A tryptophan on one of the target's strands, contacted by both chains of the starting antibody, is the landmark of this site. The target is a cyclophilin TM1367-like domain-containing protein from Hyphomicrobiales, possibly just one domain of it, and the binder is an Fv. All structures and binding effects here were computed, and they would need testing in the lab.

Target: MSTTVRITIGDTAIDAVCRDTPTARAVVEACPFTAEANVWGEEVFFSAPIDAGDEADQKQVVEPGEIAYWVQGGAIAIGFGPTPASTGDEIRLVAPTNIWADAVGDVRALKAAKAGDPVRVEAV

Starting Fv: VH: QVQLVQSGAEVKKPGASVKVSCKASGYNILYSYMNWVRQAPGQGLEWMGNIKPKKGETNYNEKFKNRVTMTRDTSTSTVYMELSSLRSEDTAVYYCAREEFLYLAYWGQGTLVTVSS VL: DIVMTQSPDSLAVSLGERATINCKSSQSIGYINDGLYLLTWYQQKPGQPPKLLIYWGQLQKSGVPDRFSGSGSGTDFTLTISSLQAEDVAVYYCQNYDENLFTFGGGTKVEIK

Predicted starting complex, target first:
């Protein structure tokens, strides 16, 4: 059974089913934690208190619902549409990232998120 | 809610050492670099180095590498910066600052260290 | 060794007028993507620690007034205060990040004319 993590940003909650990766295990071990949201185009990102290294299968262009971790910046990132770095309708994150979970439901609900919104991450 | 509270002002003689503390609250200190930046009177900001508290990993500005030591006490959520062989030009306000997303997001109130004969 | 040079050292601007602060690096600032660079702007008011204003060259930290904007590319970056307010009297610093090394510019003092 995979672990589910709930990411609440302001009034919006996204459940994420963890993949079997070192980053996912580190996130689950860190739960619960809080952060402050940052917005960059159709992407929300926030600091995560984890220690994870670069994984071999990092992606900068992600599929809808892929939940990412930017190792150098120490941030969880959730792209839900085009960013300032995107070409066309691609979801291009700020850097190559470890993908650690898959969202349940539609991440476009995160359009409601604003910079400064409180973030909670907790294992469900 | 992130707070960085530094130890009080210090007066030291040349050749002595000073150890400034920075107590963090409102976040898990283990996974973020804590940076130290100093500012001499009337001067600009000068980065001294950083420490990531979990394993005590440090990166020092070459200028200070032989005189600075950064340590932590994870049980009290506190980071320390020690500067040895003090000179009058080390008189400055010393700041701790939490690194987030490759910039210094949160700053302590500063600690004045005065080096006088 | 990257050198960050700010200009001017001091700037006097009338209330409500535009203030422009320049920051030039001796080497290309680290590029993230699409106009984003590892360059940061801080405001420091007398007797206070620095406060983050602009990160990655152009993004505002939450709570920063809309009158503050960042722009630039490569080695040349600009902080603009579109309509100077009395509370904007401060020293402004640019800062570069490169492989766990932070480097500050020398600062620009902004005053009311």

Numbering is sequential along each chain, and antibody residues are tagged VH or VL. Each variant was built on, and compared with, the best design so far, called the template.

The first variant was VH Y31N + VH F101Y. In CDR-H1, VH Y31 lay against the target loop P49, I50 and D51, while VH F101 in CDR-H3 rested on target F45, F46, S47 and A75. The pair underperformed badly in silico, with no reliable docking. Asparagine gives up a broad ring, and tyrosine brings a hydroxyl to a mostly nonpolar patch. Either could have been responsible.

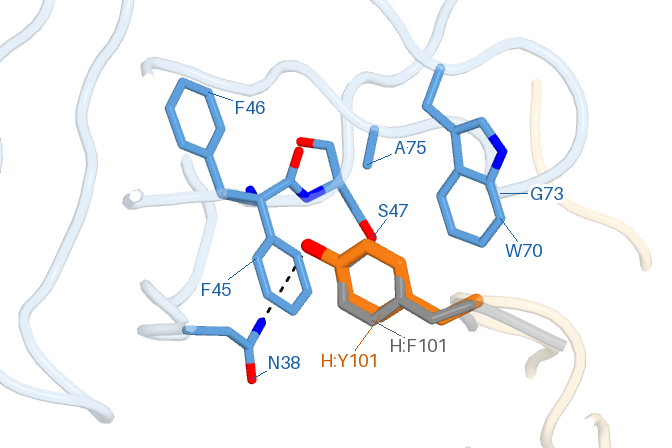
VH F101Y by target F45, F46, S47 and A75, with the old side chain gray, the new one orange and target residues blue. Throughout, dashed lines are the polar contacts of just the one model drawn; the text goes by what most predictions agree on, which may be fewer bonds.

VH L102I + VL L36Q changed two leucines, the CDR-H3 one touching target W70 and Q72 and the CDR-L1 one touching target W40. This came out far behind in the prediction, and the binding mode was uncertain. Moving a side-chain branch next to the backbone may have disturbed CDR-H3, or a polar amide may have been a poor partner for the tryptophan.

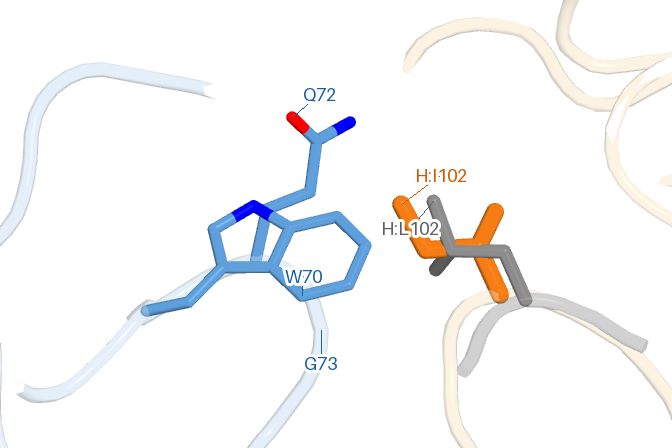
VH L102I with target W70, Q72 and G73.

VH K52G removed a CDR-H2 side chain that only grazed target D51. The calculation strongly disfavored it and found no dependable placement. So light a contact hardly explains that, though glycine may have loosened the loop while removing a positive charge near the aspartate.

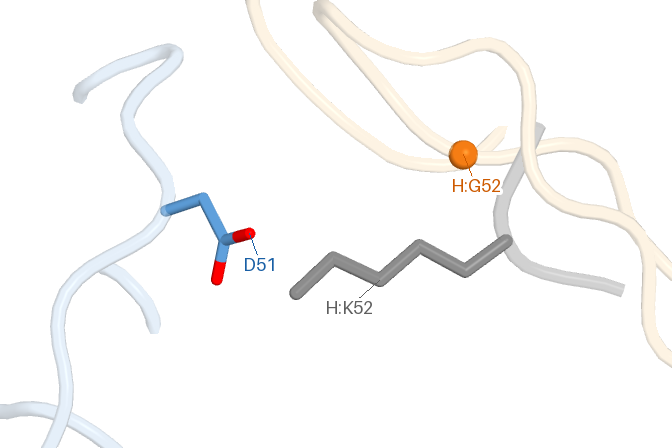
VH K52G near target D51.

Next came VH N28T + VH L102K + VL N33D. VH N28 brushed target P49, VH L102 met target W70 and Q72, and VL N33 hydrogen bonded to the backbone of target V94. The result was a much poorer predicted binder with no trustworthy pose. Two edits put charges at previously neutral contacts, which can be costly when water is excluded, but their effects were not separated.

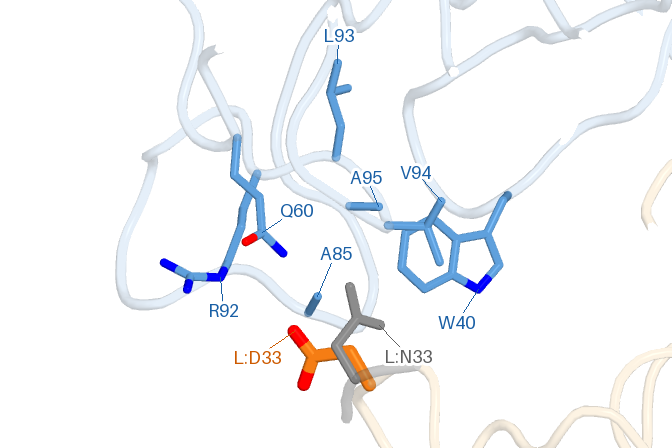
VL N33D among target W40, Q60, A85, R92 and V94.

VH Y31W enlarged the ring lying on target P49, I50 and D51. It was inferior by the score, and its position on the target remained unclear. The bulkier indole perhaps suited that loop less well than a six-membered ring.

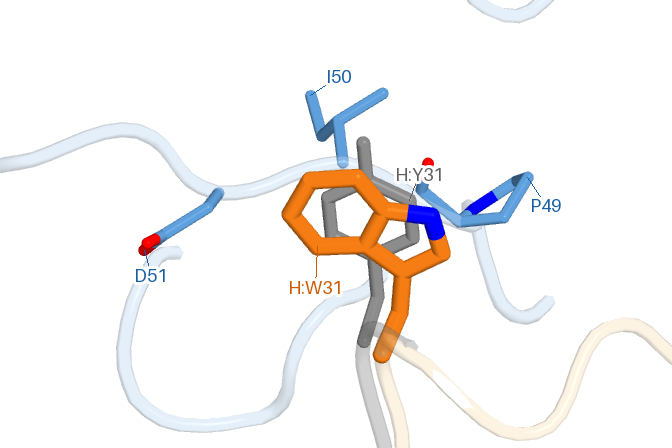
VH Y31W against target P49, I50 and D51.

VL N33T replaced the asparagine bonded to the backbone of target V94. It outperformed the template by a wide margin in silico and became the new template. The threonine hydrogen bonded to target Q60 instead, and neighboring VL I32 gained contact with target W70. A short, branched side chain with a hydroxyl probably supplied a good polar partner while letting CDR-L1 settle more closely.

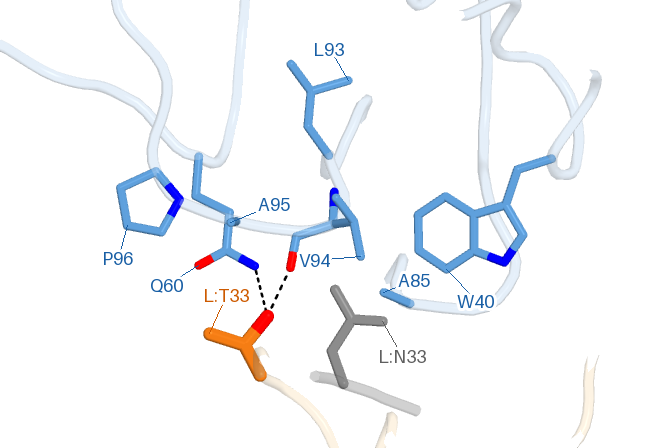
VL N33T with target Q60, A85, V94 and their neighbors.

In VH F101L + VL S62T, the phenylalanine had covered target F45, F46, S47 and A75, and the serine had touched target A115. The variant came out behind in the prediction. Leucine kept only target F45, while threonine bonded to target E36 and touched G116. Small gains elsewhere came with the loss of the VH K54 salt bridge to target D51 and the VL I32 contact with target W70. Reduced coverage by the leucine is a plausible cause, though it was not isolated.

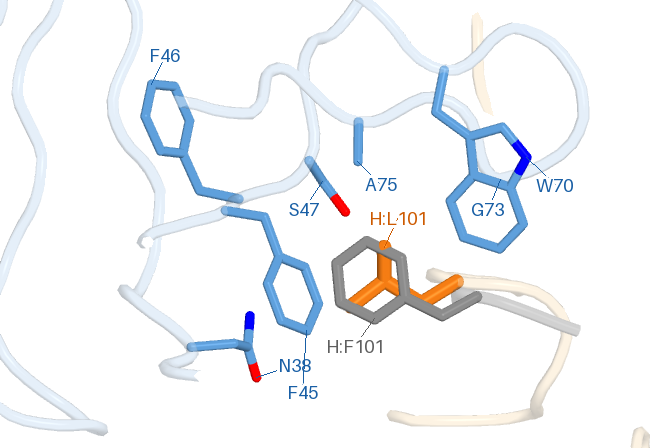
VH F101L over target F45, F46, S47 and A75.

VH Y31F took the hydroxyl off the ring beside target P49, I50 and D51. The calculation rated it about level with the template, which stayed in place. Phenylalanine made the same contacts, suggesting that the ring did the work.

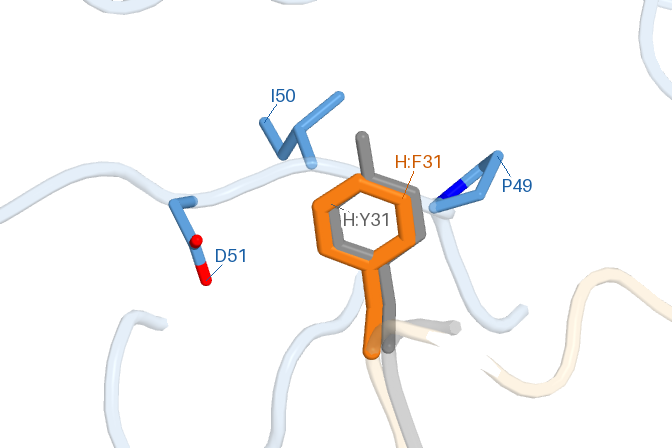
VH Y31F alongside target P49, I50 and D51.

VH Y31I + VL T33V altered that same ring on the target's P49 to D51 loop, along with the threonine bonded to target Q60. It was far inferior by the score. Isoleucine reached target P49 and I50 but not D51, and valine leaned on target V94 with no bond to Q60. Valine is nearly threonine's shape, so the missing hydroxyl is a natural suspect, but the missing ring could matter as much.

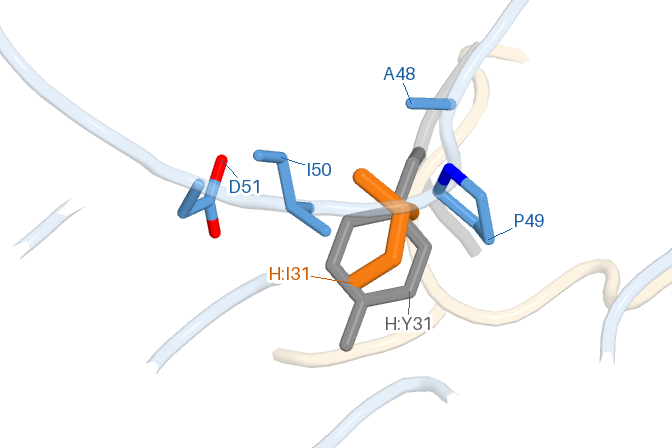
VH Y31I by target A48, P49, I50 and D51.

The next variant was VH K52Y + VH K55R + VL L36F. In this template VH K52 formed a salt bridge with target D51, VH K55 had no lasting contact, and VL L36 touched target W40. This was a better predicted binder, and all three edits were carried forward. Tyrosine now lay against target D51, arginine took up a salt bridge to it, and phenylalanine spread across target W40, P84 and A85. The gain may have come from wider nonpolar coverage, a better placed charge, or both.

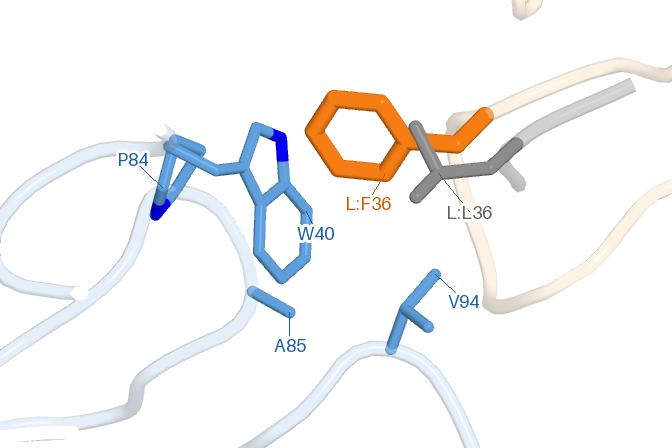
VL L36F with target W40, P84, A85 and V94.

VH Y31F + VL I32Y revisited the ring on target P49, I50 and D51 and changed an isoleucine touching target W70 and V94. The calculation favored it, making it the template. VH F31 kept the old contacts, and VL Y32 lay on target A95 and P96. Nearby, VL Y31 gained a hydrogen bond to target W70, and CDR-H3 picked up target N38 and G73, although CDR-L1 gave up some packing at target V94 and P84. Since VH Y31F alone had been neutral on an earlier template, VL I32Y was the likelier contributor, perhaps because aromatic rings sit well against proline.

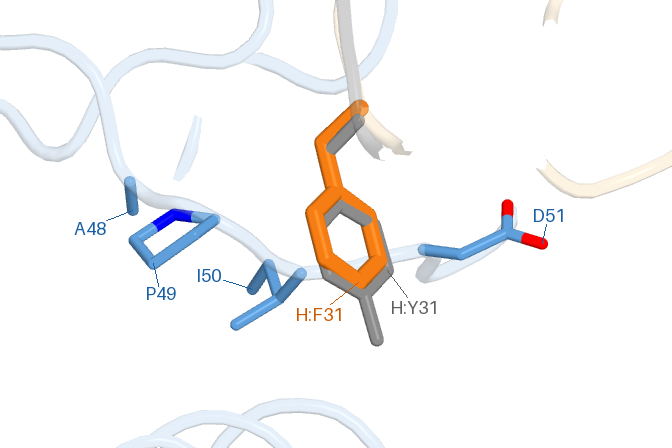
VH Y31F next to target A48, P49, I50 and D51.

VH E100Q neutralized a CDR-H3 glutamate that hydrogen bonded to target S47. Predicted binding was essentially unchanged, and the edit was not kept. Glutamine made the bond too, so the charge appeared dispensable.

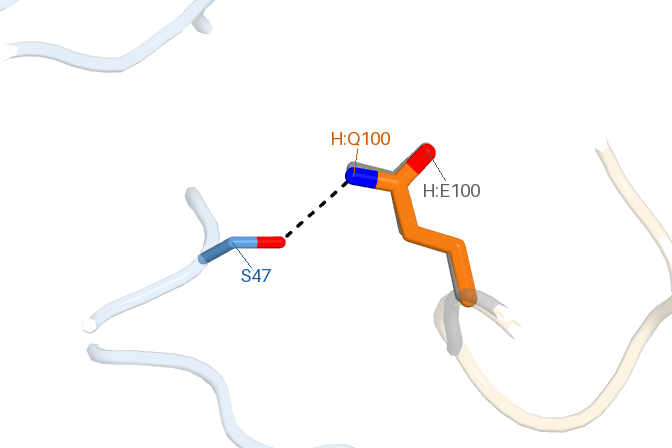
VH E100Q beside target S47.

VH F31W + VH F101M + VL W56Y swapped three aromatics. VH F31 sat on the target's P49 to D51 loop, VH F101 spanned target N38, F45, F46, S47, W70 and A75, and VL W56 in CDR-L2 covered target W40, F45, W70 and V94. The variant underperformed in silico. VH W31 still met the loop, but methionine retained only target F45 and A75, and tyrosine only target F45 and W70. New hydrogen bonds formed to target N38 and E36, while VH K54 let go of target D51. Thinner central packing probably hurt, though VH W31 had also been unfavorable alone.

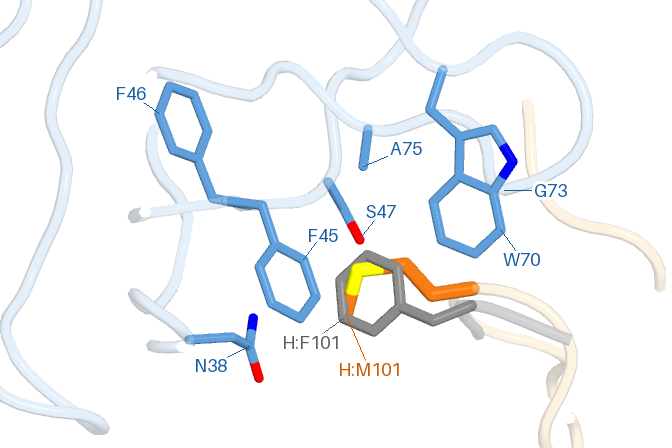
VH F101M among target N38, F45, F46, S47, W70 and A75.

VL L59I + VL Y97F changed a leucine on target W40 and a CDR-L3 tyrosine that both touched and hydrogen bonded to target Q72. The prediction was roughly a tie, so the template stood. Isoleucine still met target W40, phenylalanine only skimmed target Q72, and VH L102 lost target G73. The tyrosine's bond apparently counted for little, unless the other edit compensated.

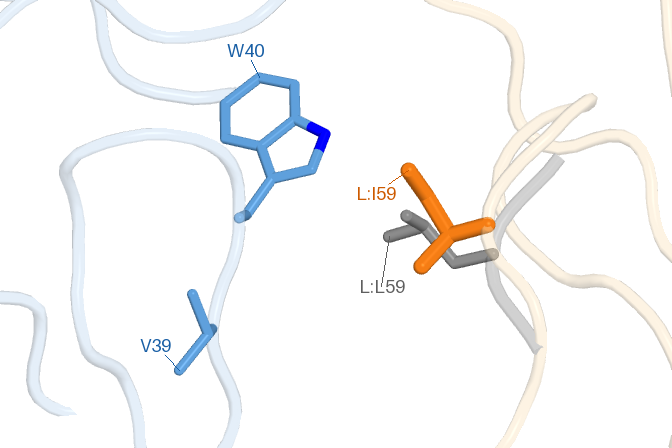
VL L59I near target V39 and W40.

In VL T33I + VL Y97A, the threonine had bonded to target Q60 and rested on target A85 and R92, while the tyrosine had engaged target Q72. The calculation heavily disfavored the pair. Isoleucine scarcely reached target Q60, alanine made no persistent contact, and VL Y31 lost its bond to target W70 and its contact with A95. This again hinted that VL position 33 needed a hydroxyl, although deleting the CDR-L3 ring may also have unsettled the loops.

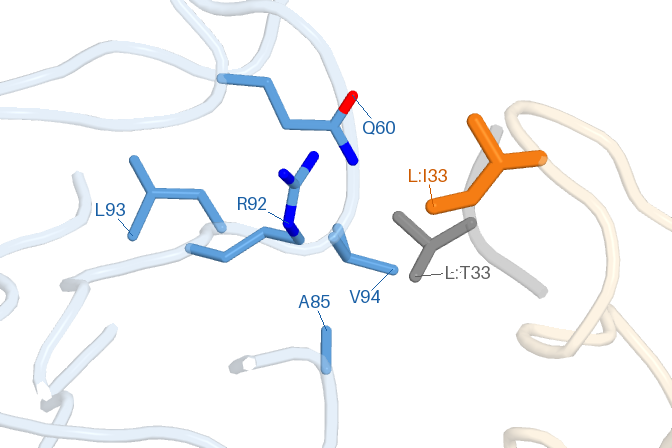
VL T33I with target Q60, A85, R92, L93 and V94.

The best design overall carried VH Y31F + K52Y + K55R and VL I32Y + N33T + L36F. It came out far ahead of the start in the prediction, with a confidently modelled interface.

Final Fv: VH: QVQLVQSGAEVKKPGASVKVSCKASGYNILFSYMNWVRQAPGQGLEWMGNIYPKRGETNYNEKFKNRVTMTRDTSTSTVYMELSSLRSEDTAVYYCAREEFLYLAYWGQGTLVTVSS VL: DIVMTQSPDSLAVSLGERATINCKSSQSIGYYTDGFYLLTWYQQKPGQPPKLLIYWGQLQKSGVPDRFSGSGSGTDFTLTISSLQAEDVAVYYCQNYDENLFTFGGGTKVEIK

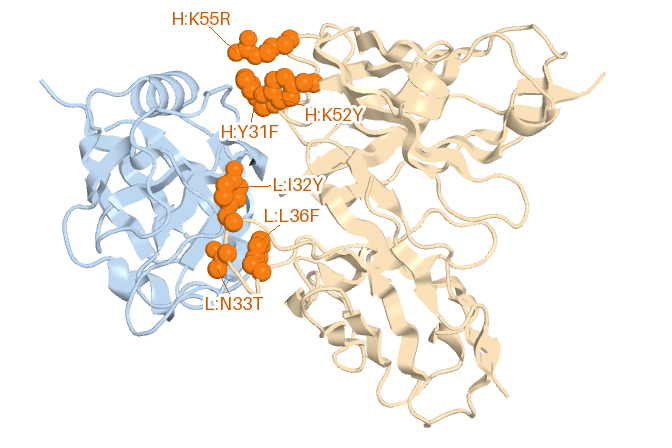
The final complex, with the target pale blue, the Fv pale orange and side chains that differ from the start as orange spheres.

The predictions favor broad aromatic coverage of target W40, F45 and W70, supplied by VH F101, VL W56 and VL F36, with VH L102 beside target W70 and Q72. They also favor phenylalanine or tyrosine at VH 31 on the target's P49 loop, tyrosine at VL 32 on target A95 and P96, and VH K54 and R55 around target D51. The clearest single preference is threonine at VL 33, bonding to target Q60. VH 100 tolerates glutamate or glutamine, and VL 59 and 97 appear to accept conservative swaps.

The calculations argue against glycine at VH 52 and tryptophan at VH 31. On the weaker evidence of combined edits, they also discourage shrinking the central aromatics, adding polarity or charge to the nonpolar contacts, and making VL 33 purely hydrophobic.